# A helical minibinder at the surface of methyltransferase-like protein 27

Our target was methyltransferase-like protein 27 from Lymnaeoidea, possibly just one domain of it: MESIYSHLRKEHHKVPCSQETHIDLCIEDYNKPGNARKFEENARVMLYRAPMYCAKLLAEILSDTLKNVKILDVASGPGQVGSELYKVGFRNVHALDGSWAMLEACRQKKVYSDYLCCIIEEYGAVPVDDGFYDAVVTSGAVLEHHLPASSQSEFARITRPGGYCVISYSSDVTVTEYGKAWQAESKRLEEADIWKVHCKVVIPDYYKNLSGFVDIFKVL

We began with this 63-residue minibinder: SMIEYYENQVMDVAGDLDEEDRELILEILEEYMEEAEEKGASEEEIVDFTVRLHHAAMYILMF

Here is the predicted structure of the unmutated complex.
Amino acid sequence: MESIYSHLRKEHHKVPCSQETHIDLCIEDYNKPGNARKFEENARVMLYRAPMYCAKLLAEILSDTLKNVKILDVASGPGQVGSELYKVGFRNVHALDGSWAMLEACRQKKVYSDYLCCIIEEYGAVPVDDGFYDAVVTSGAVLEHHLPASSQSEFARITRPGGYCVISYSSDVTVTEYGKAWQAESKRLEEADIWKVHCKVVIPDYYKNLSGFVDIFKVL
Amino acid sequence: SMIEYYENQVMDVAGDLDEEDRELILEILEEYMEEAEEKGASEEEIVDFTVRLHHAAMYILMF
Repeated sequence: MESIYSHLRKEHHKVPCSQETHIDLCIEDYNKPGNARKFEENARVMLYRAPMYCAKLLAEILSDTLKNVKILDVASGPGQVGSELYKVGFRNVHALDGSWAMLEACRQKKVYSDYLCCIIEEYGAVPVDDGFYDAVVTSGAVLEHHLPASSQSEFARITRPGGYCVISYSSDVTVTEYGKAWQAESKRLEEADIWKVHCKVVIPDYYKNLSGFVDIFKVL
Repeated sequence: SMIEYYENQVMDVAGDLDEEDRELILEILEEYMEEAEEKGASEEEIVDFTVRLHHAAMYILMF
């Protein structure tokens, strides 16, 4: 059976066009039954620790009564962040993902209180009112063709003033054109007094053999 | 070098793929590197592609 990547090889593409064609095919795979289980097993094997760091850092920043804190888990996948948030005491977490199959896996974990099926497009709006959440968390989706850099302004908009945005990504993103655009938007929002850096944490083991970051912004 | 560093990340993940997917990823990398040399691509351009290929290989590994 021919893999999706053998199709890409048949096309001669300019740098970096082959990855773009591949991304469209990979998005289709998210909707297949069983992909959530494969993701969870492989995340465990690869020692994917970023969700744990996001949850623990957020819990340390916030005061008592974690179960009343309203959180959006953006690009939740099958719910690793939601599971870690639940472990540390959060009980009012919503999952947002573009894949119904991923959100069904989130529902089966029984760690979320609501679900939004939404693809966040460049300069697109999330269907949530200003300041609705106390915090927004995302891990593992700061990647080209997943979250556009402009989604950060929506994270800030839907988070109440004085609330937090917790964003985790692998360190190698920062050397890409996408990663530079992501960081430029973070800085633009800071310079516009929309949010400010609360802290930036280095994760030496984001995955096995791959470091990463957790950036925490306080919405103003 | 930065190019060698990020090539090694692709090679590491490719080693964890099944043979068909590993061959595909490594062929894409090899063909790109030959084209980039012929066209005089900058180090920044080569690093950008190599990291993006690494992320695609990670995606295949995860699903």

The site combined target helices with nearby loops. Of the binder's three helices, the third made most of the initial contacts. Its His54 and His55 hydrogen-bonded to target Asp172, its Arg52 formed a salt bridge with target Glu144, and its far end lay against target Phe39, Asn42 and Met46.

Keep in mind that all the structures and binding outcomes here were computational predictions, not experimental measurements. Each trial mutated the running best and was compared with it.

## Helix 1 beside the target's Leu210 loop

Trial 1 changed glutamine 9 to leucine, in binder helix 1, and the result was superior by the score. The glutamine had only grazed target Leu210, while the leucine lightly touched target Asp172, Asn209 and Leu210. Elsewhere, binder Ile25 gained packing on target Leu8, and binder Ile60 on target Lys14. A nonpolar side chain plausibly suited the neighbouring leucine, though such faint contacts offered only a partial explanation. Leu9 was carried forward.

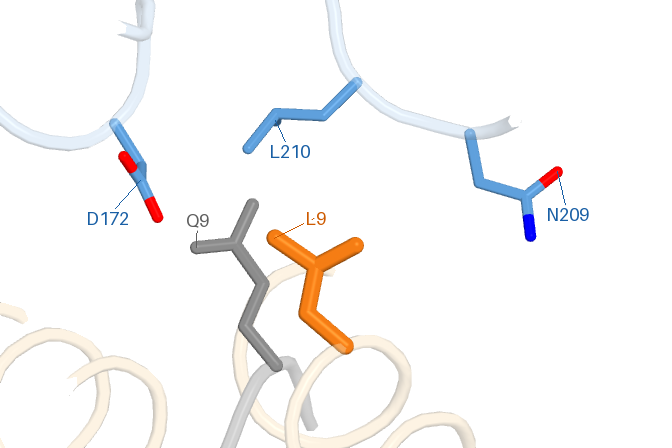
Glutamine 9 to leucine near target Asp172, Asn209 and Leu210, with the old side chain gray, the new one orange and target residues blue. The close-ups each come from a single predicted structure, whose polar contacts are dashed; the discussion ignores those that don't recur across predictions.

## The faces of helices 2 and 3

In trial 2, tyrosine 32 to isoleucine, in helix 2, underperformed badly in silico. The tyrosine had rested on target Met1, and the variant could not be placed reliably. Perhaps a smaller, beta-branched residue could not replace the ring's packing, either on the target or within the binder. We kept the tyrosine.

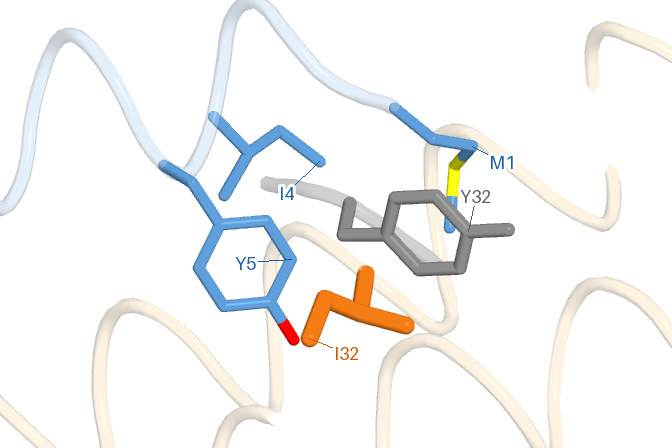
Tyrosine 32 to isoleucine, with target Met1, Ile4 and Tyr5.

Trial 3 combined isoleucine 28 to histidine in helix 2 with arginine 52 to leucine, alanine 56 to tyrosine and methionine 58 to tryptophan in helix 3. It was predicted to bind far more weakly. Binder Ile28 had packed against target Ile4, His7 and Leu8, and Arg52 had paired with target Glu144. Binder Ala56 had met target Val15, and Met58 had met target Met46 and Tyr207. No trustworthy pose emerged. Added polarity, a lost charge or crowding by large rings could each have been responsible, and the set was dropped.

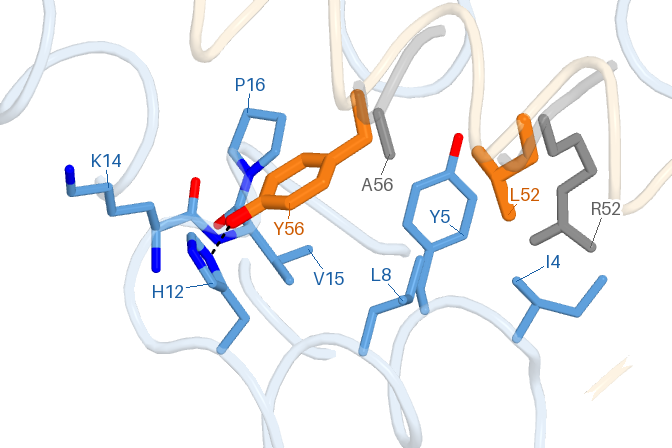
Alanine 56 to tyrosine and arginine 52 to leucine, with target residues including Tyr5, Leu8 and Val15.

For trial 4, the mutations were isoleucine 25 to arginine in helix 2 and valine 47 to histidine in helix 3. The pair proved far inferior by the score. The original residues had made hydrophobic contacts with target Leu8 and Val175, respectively, and the variant's placement was uncertain. Polar groups may have fitted those greasy surfaces poorly, but we could not separate the two effects. Neither mutation stayed.

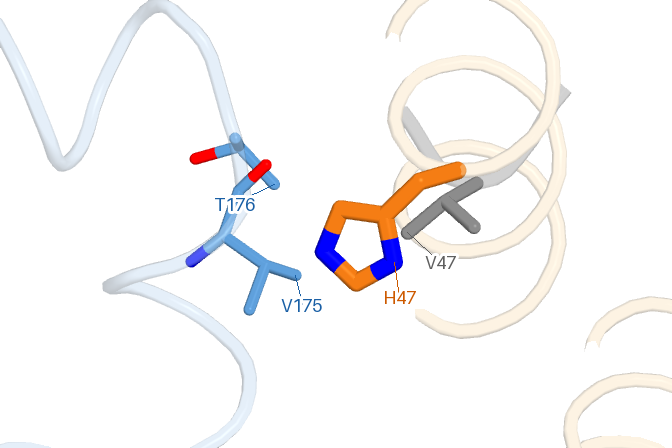
Valine 47 to histidine near target Val175 and Thr176, with the variant laid onto the earlier pose.

## Around target Met46 and the binder's tail

Trial 5 paired aspartate 16 to glutamate in helix 1 with leucine 61 to phenylalanine in helix 3, and it outperformed the running best in silico. Where Asp16 had merely brushed target Met46, the longer Glu16 reached a salt bridge with target Lys208. Binder Phe61 kept the backbone hydrogen bond to target Asn42 and widened the packing from Met46 alone to Asn42, Val45 and Met46.

Nearby, binder Phe63 gained a backbone hydrogen bond to target Lys38, Met62 lost its own to target Asn42, and Ile60 left target Lys14. Longer reach and a broader ring were both reasonable explanations, though neither was tested alone. Both mutations were carried forward.

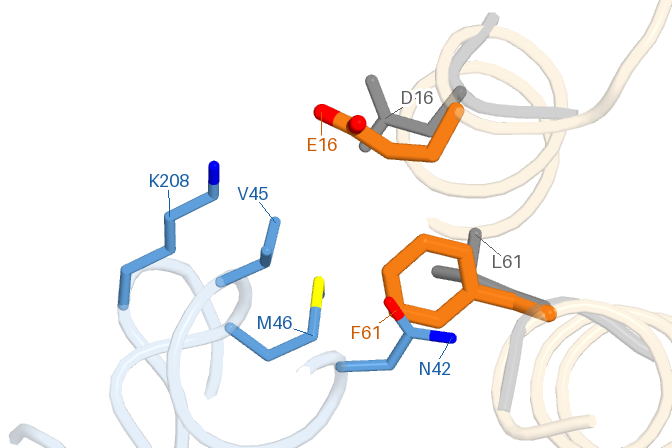
Leucine 61 to phenylalanine and aspartate 16 to glutamate, with target Asn42, Val45, Met46 and Lys208.

Trial 6 spanned the binder: tyrosine 6 to isoleucine, isoleucine 28 to phenylalanine, arginine 52 to serine and phenylalanine 63 to tyrosine. Predicted binding was much weaker. Tyr6, in helix 1, had covered target Asp172 and Val175, while Ile28 had met target His7 and Leu8. Arg52 had supplied the Glu144 salt bridge, and the terminal Phe63 had lain against target Asp29, Tyr30, Asn35 and Phe39. Serine could not replace that charge, but with no dependable pose and several contacts altered, the cause stayed open. All four mutations were discarded.

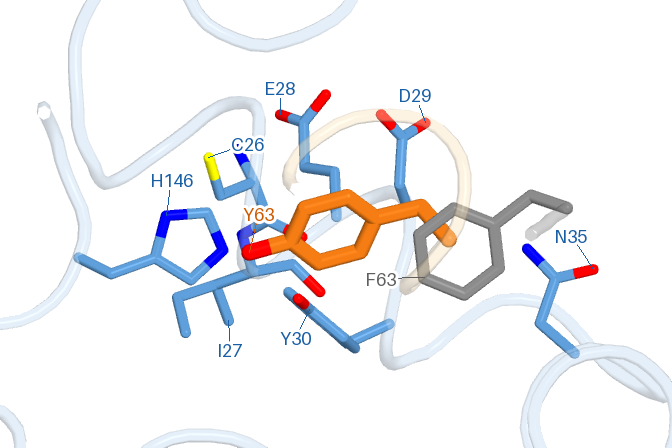
Phenylalanine 63 to tyrosine, laid onto the earlier pose, with target residues including Asp29, Tyr30 and Asn35.

Valine 13 to phenylalanine, in helix 1, was trial 7, and it was far inferior by the score. Neither side chain held a consistent target contact. Binder Tyr59 gained target Tyr30, Phe61 gained target His12, and Met62 recovered its bond to target Asn42. Meanwhile, binder Glu20 and Leu24 left His12, and Asp21 lost a salt bridge with target Lys14. The ring may have disturbed its surroundings without finding a partner in this pose. Val13 remained in the running best.

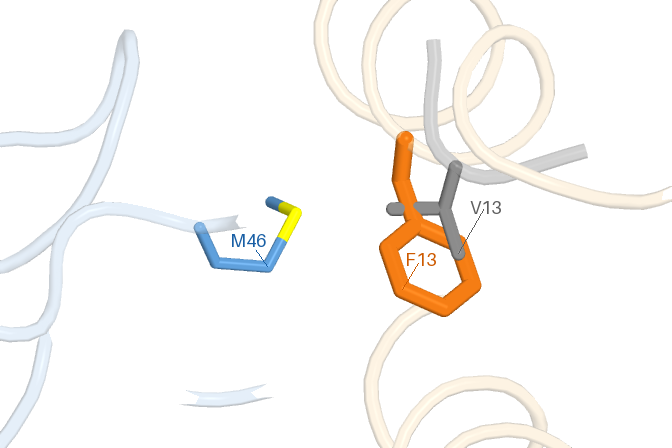
Valine 13 to phenylalanine, with target Met46.

## The margins of helices 1 and 3

Trial 8, aspartate 48 to asparagine in helix 3, came out about level by the score. Both side chains hydrogen-bonded to the backbone of target Glu177, which suggested that the bond needed no charge. The salt bridge from binder Asp21 to target Lys14 disappeared at no evident cost. The running best was unchanged.

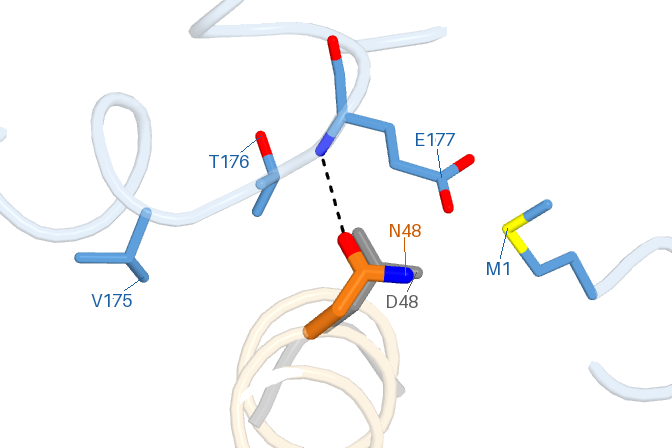
Aspartate 48 to asparagine, with target Val175, Thr176 and Glu177.

With leucine 9 to threonine, trial 9 was predicted to bind far more weakly. By now the leucine was packing on target Leu210, whereas threonine made no lasting contact. The Asp21 salt bridge vanished again, but trial 8 had tolerated that. Taken with the original glutamine, this suggested that position 9 needed both reach and hydrophobicity. Leucine stayed.

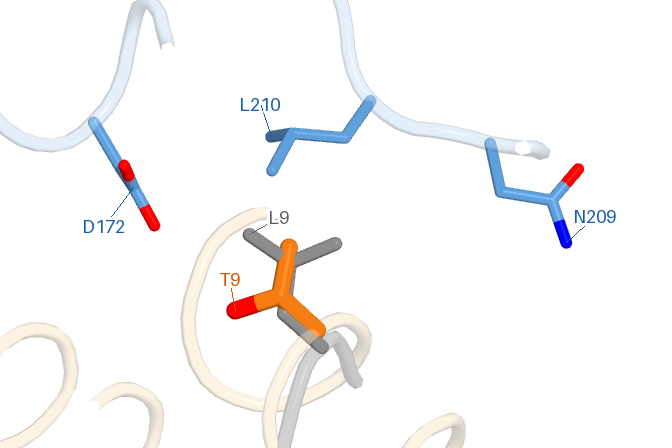
Leucine 9 to threonine, with target Asp172, Asn209 and Leu210.

Trial 10 changed alanine 14 to leucine in helix 1 and performed about the same in silico. Neither residue engaged the target steadily, although binder Glu20 lost its packing on target His12. The extra bulk apparently had nothing to grip, and it was not adopted.

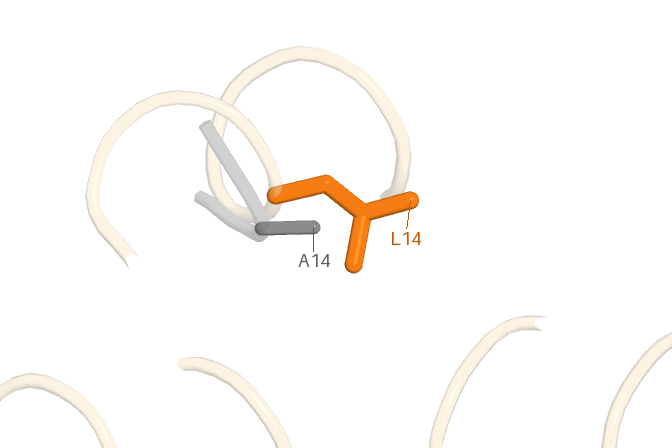
Alanine 14 to leucine, with no target residue close enough to draw.

In trial 11, glutamate 7 to lysine, also in helix 1, left predicted binding essentially unchanged. Neither side chain had a stable partner on the target, which probably explained why reversing the charge mattered so little. Glu7 was retained.

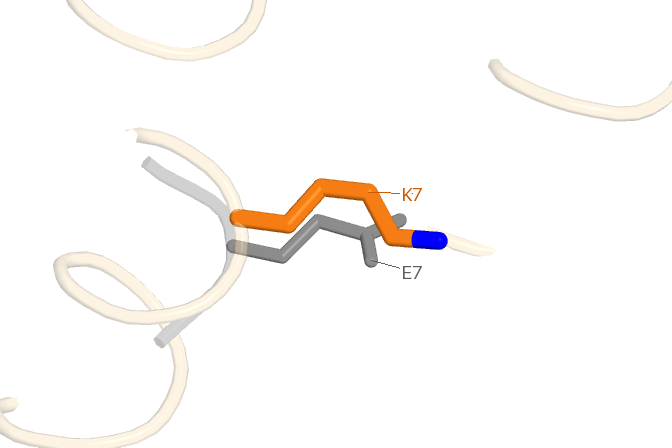
Glutamate 7 to lysine, with no target residue near enough to show.

Trial 12 brought together valine 13 to phenylalanine, isoleucine 25 to valine, isoleucine 46 to threonine and aspartate 48 to asparagine. The combination was predicted to bind more tightly. The binder shifted, and Phe13 now packed on target Met46 and Tyr207, natural partners for an aromatic ring. Val25 skimmed target Leu8, as the isoleucine had, and position 46 in helix 3 still had no steady contact. Asn48 gave up the bond to target Glu177 and only grazed Thr176.

In the new pose, binder Leu9 gained packing on target Asp172, and Glu16 on target Met46. Binder Asp21 traded target Lys14 for Lys38, while Glu20 and Leu24 left target His12. Remember that Phe13 alone had fared far worse, and Asn48 alone had been neutral. The gain therefore seemed to depend on context, and no single mutation could take the credit. All four were carried forward.

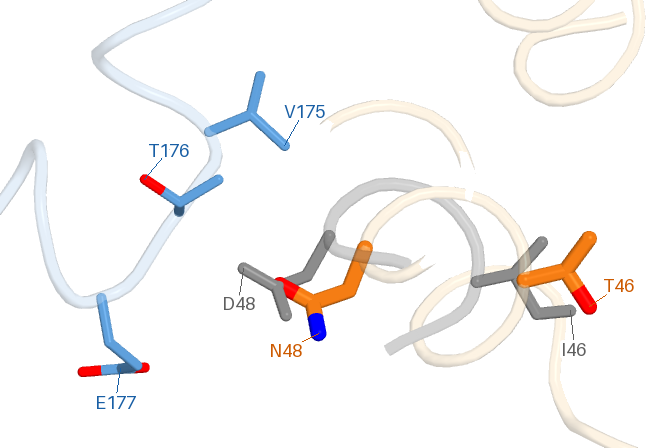
Aspartate 48 to asparagine and isoleucine 46 to threonine, with target Val175, Thr176 and Glu177.

## The target's first helix and the pocket by Tyr48

Trial 13 took valine 25 to serine, arginine 52 to lysine, leucine 53 to asparagine and alanine 56 to asparagine. It underperformed severely in silico. Binder Val25, Leu53 and Ala56 had faced target Leu8, Ile4 and Tyr5, respectively, and Arg52 had contacted target Glu144 and Thr176. The variant had no convincing placement. Lysine preserved the charge, so making the hydrophobic face polar was a plausible cause, though an unproven one. Nothing was kept.

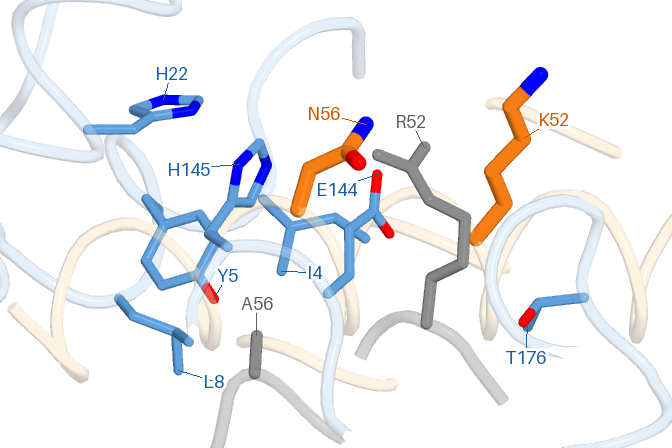
Arginine 52 to lysine and alanine 56 to asparagine, laid onto the earlier pose, with target residues including Tyr5, Glu144 and Thr176.

Trial 14 was leucine 24 to glutamate in helix 2, and predicted binding weakened sharply. The leucine had packed on target Leu8, but the glutamate sat against target Glu11, like charge beside like charge. The pose moved. Binder Glu44, Val47 and Asn48 gained contacts with target Lys180, Val175 and Glu177, respectively, while Leu9 lost target Asp172 and Leu210, and Phe13 lost target Tyr207. Repulsion and lost hydrophobic packing probably outweighed the gains, so Leu24 stayed.

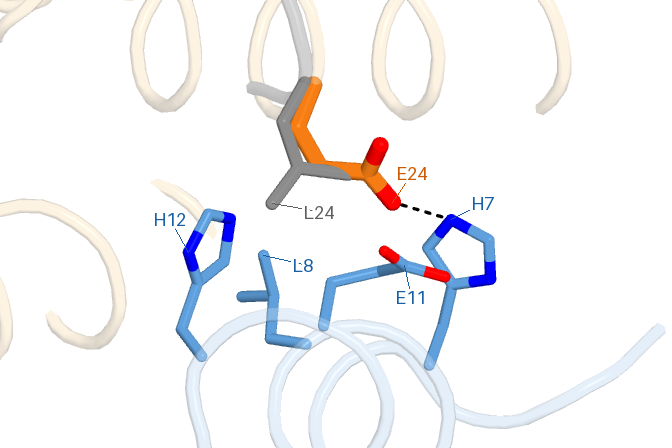
Leucine 24 to glutamate, with the old binder laid onto the new pose beside target His7, Leu8, Glu11 and His12.

Trial 15 combined glutamate 16 to isoleucine, leucine 17 to alanine, phenylalanine 49 to glutamate and phenylalanine 63 to methionine. By the score it was far inferior. Binder Glu16 had paired with target Lys208 and packed on Val45 and Met46, while Leu17, in a loop, had just touched target Asn42. Binder Phe49, in helix 3, had covered target Ile4. Phe63 had nestled against target Tyr48, Gly140 and Leu143, with backbone hydrogen bonds to Tyr30 and His146. No reliable pose was found. Losing the salt bridge or either ring could have mattered, and the set was rejected.

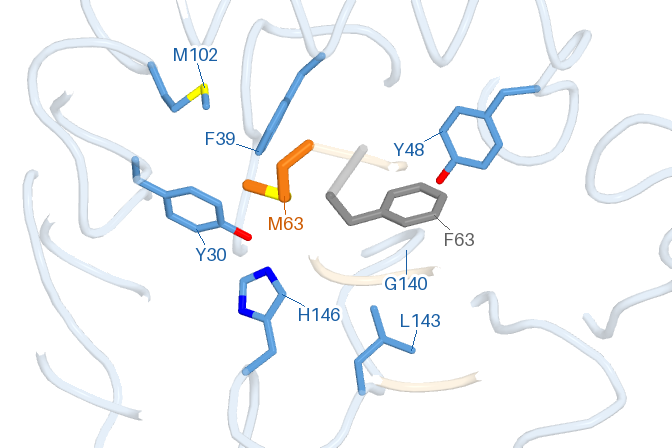
Phenylalanine 63 to methionine, laid onto the earlier pose, with target residues including Tyr30, Tyr48, Leu143 and His146.

## The interface as a whole

The best design overall came from trial 12. It carried Leu9, Phe13, Glu16, Val25, Thr46, Asn48 and Phe61, had a confidently modelled interface, and was far superior to the start by the score.

Its sequence was: SMIEYYENLVMDFAGELDEEDRELVLEILEEYMEEAEEKGASEEETVNFTVRLHHAAMYIFMF

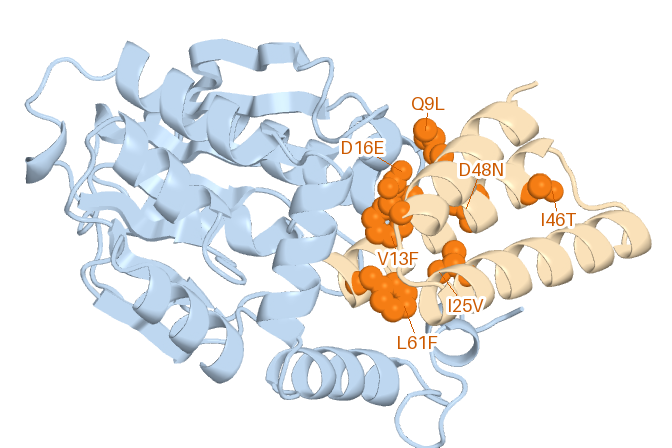
The final complex, with the target pale blue, the binder pale orange and side chains that differ from the start as orange spheres.

So what did this target want? The predictions favored a largely nonpolar face against target Ile4, Tyr5 and Leu8, supplied by binder Leu24, Ile28, Phe49, Leu53, Ala56, Tyr59 and Ile60. They favored leucine at binder position 9 beside target Leu210 and, in the final combination, a ring at 13 against target Met46 and Tyr207. Binder Tyr6 and Val51 covered target Val175, while Met62 and Phe63 packed by target Tyr48.

Among polar contacts, the favored design kept histidines 54 and 55 on target Asp172, although these were never varied. It also paired binder Arg52 with target Glu144, Glu16 with target Lys208, and Asp21 with target Lys38.

The predictions argued against an acid near target Glu11, a short polar residue at binder position 9 and isoleucine in place of binder Tyr32. Less directly, they disfavored polar replacements along the hydrophobic face. The changes at binder positions 7 and 14 made little difference, and position 13 showed why a mutation had to be judged together with the rest of its design.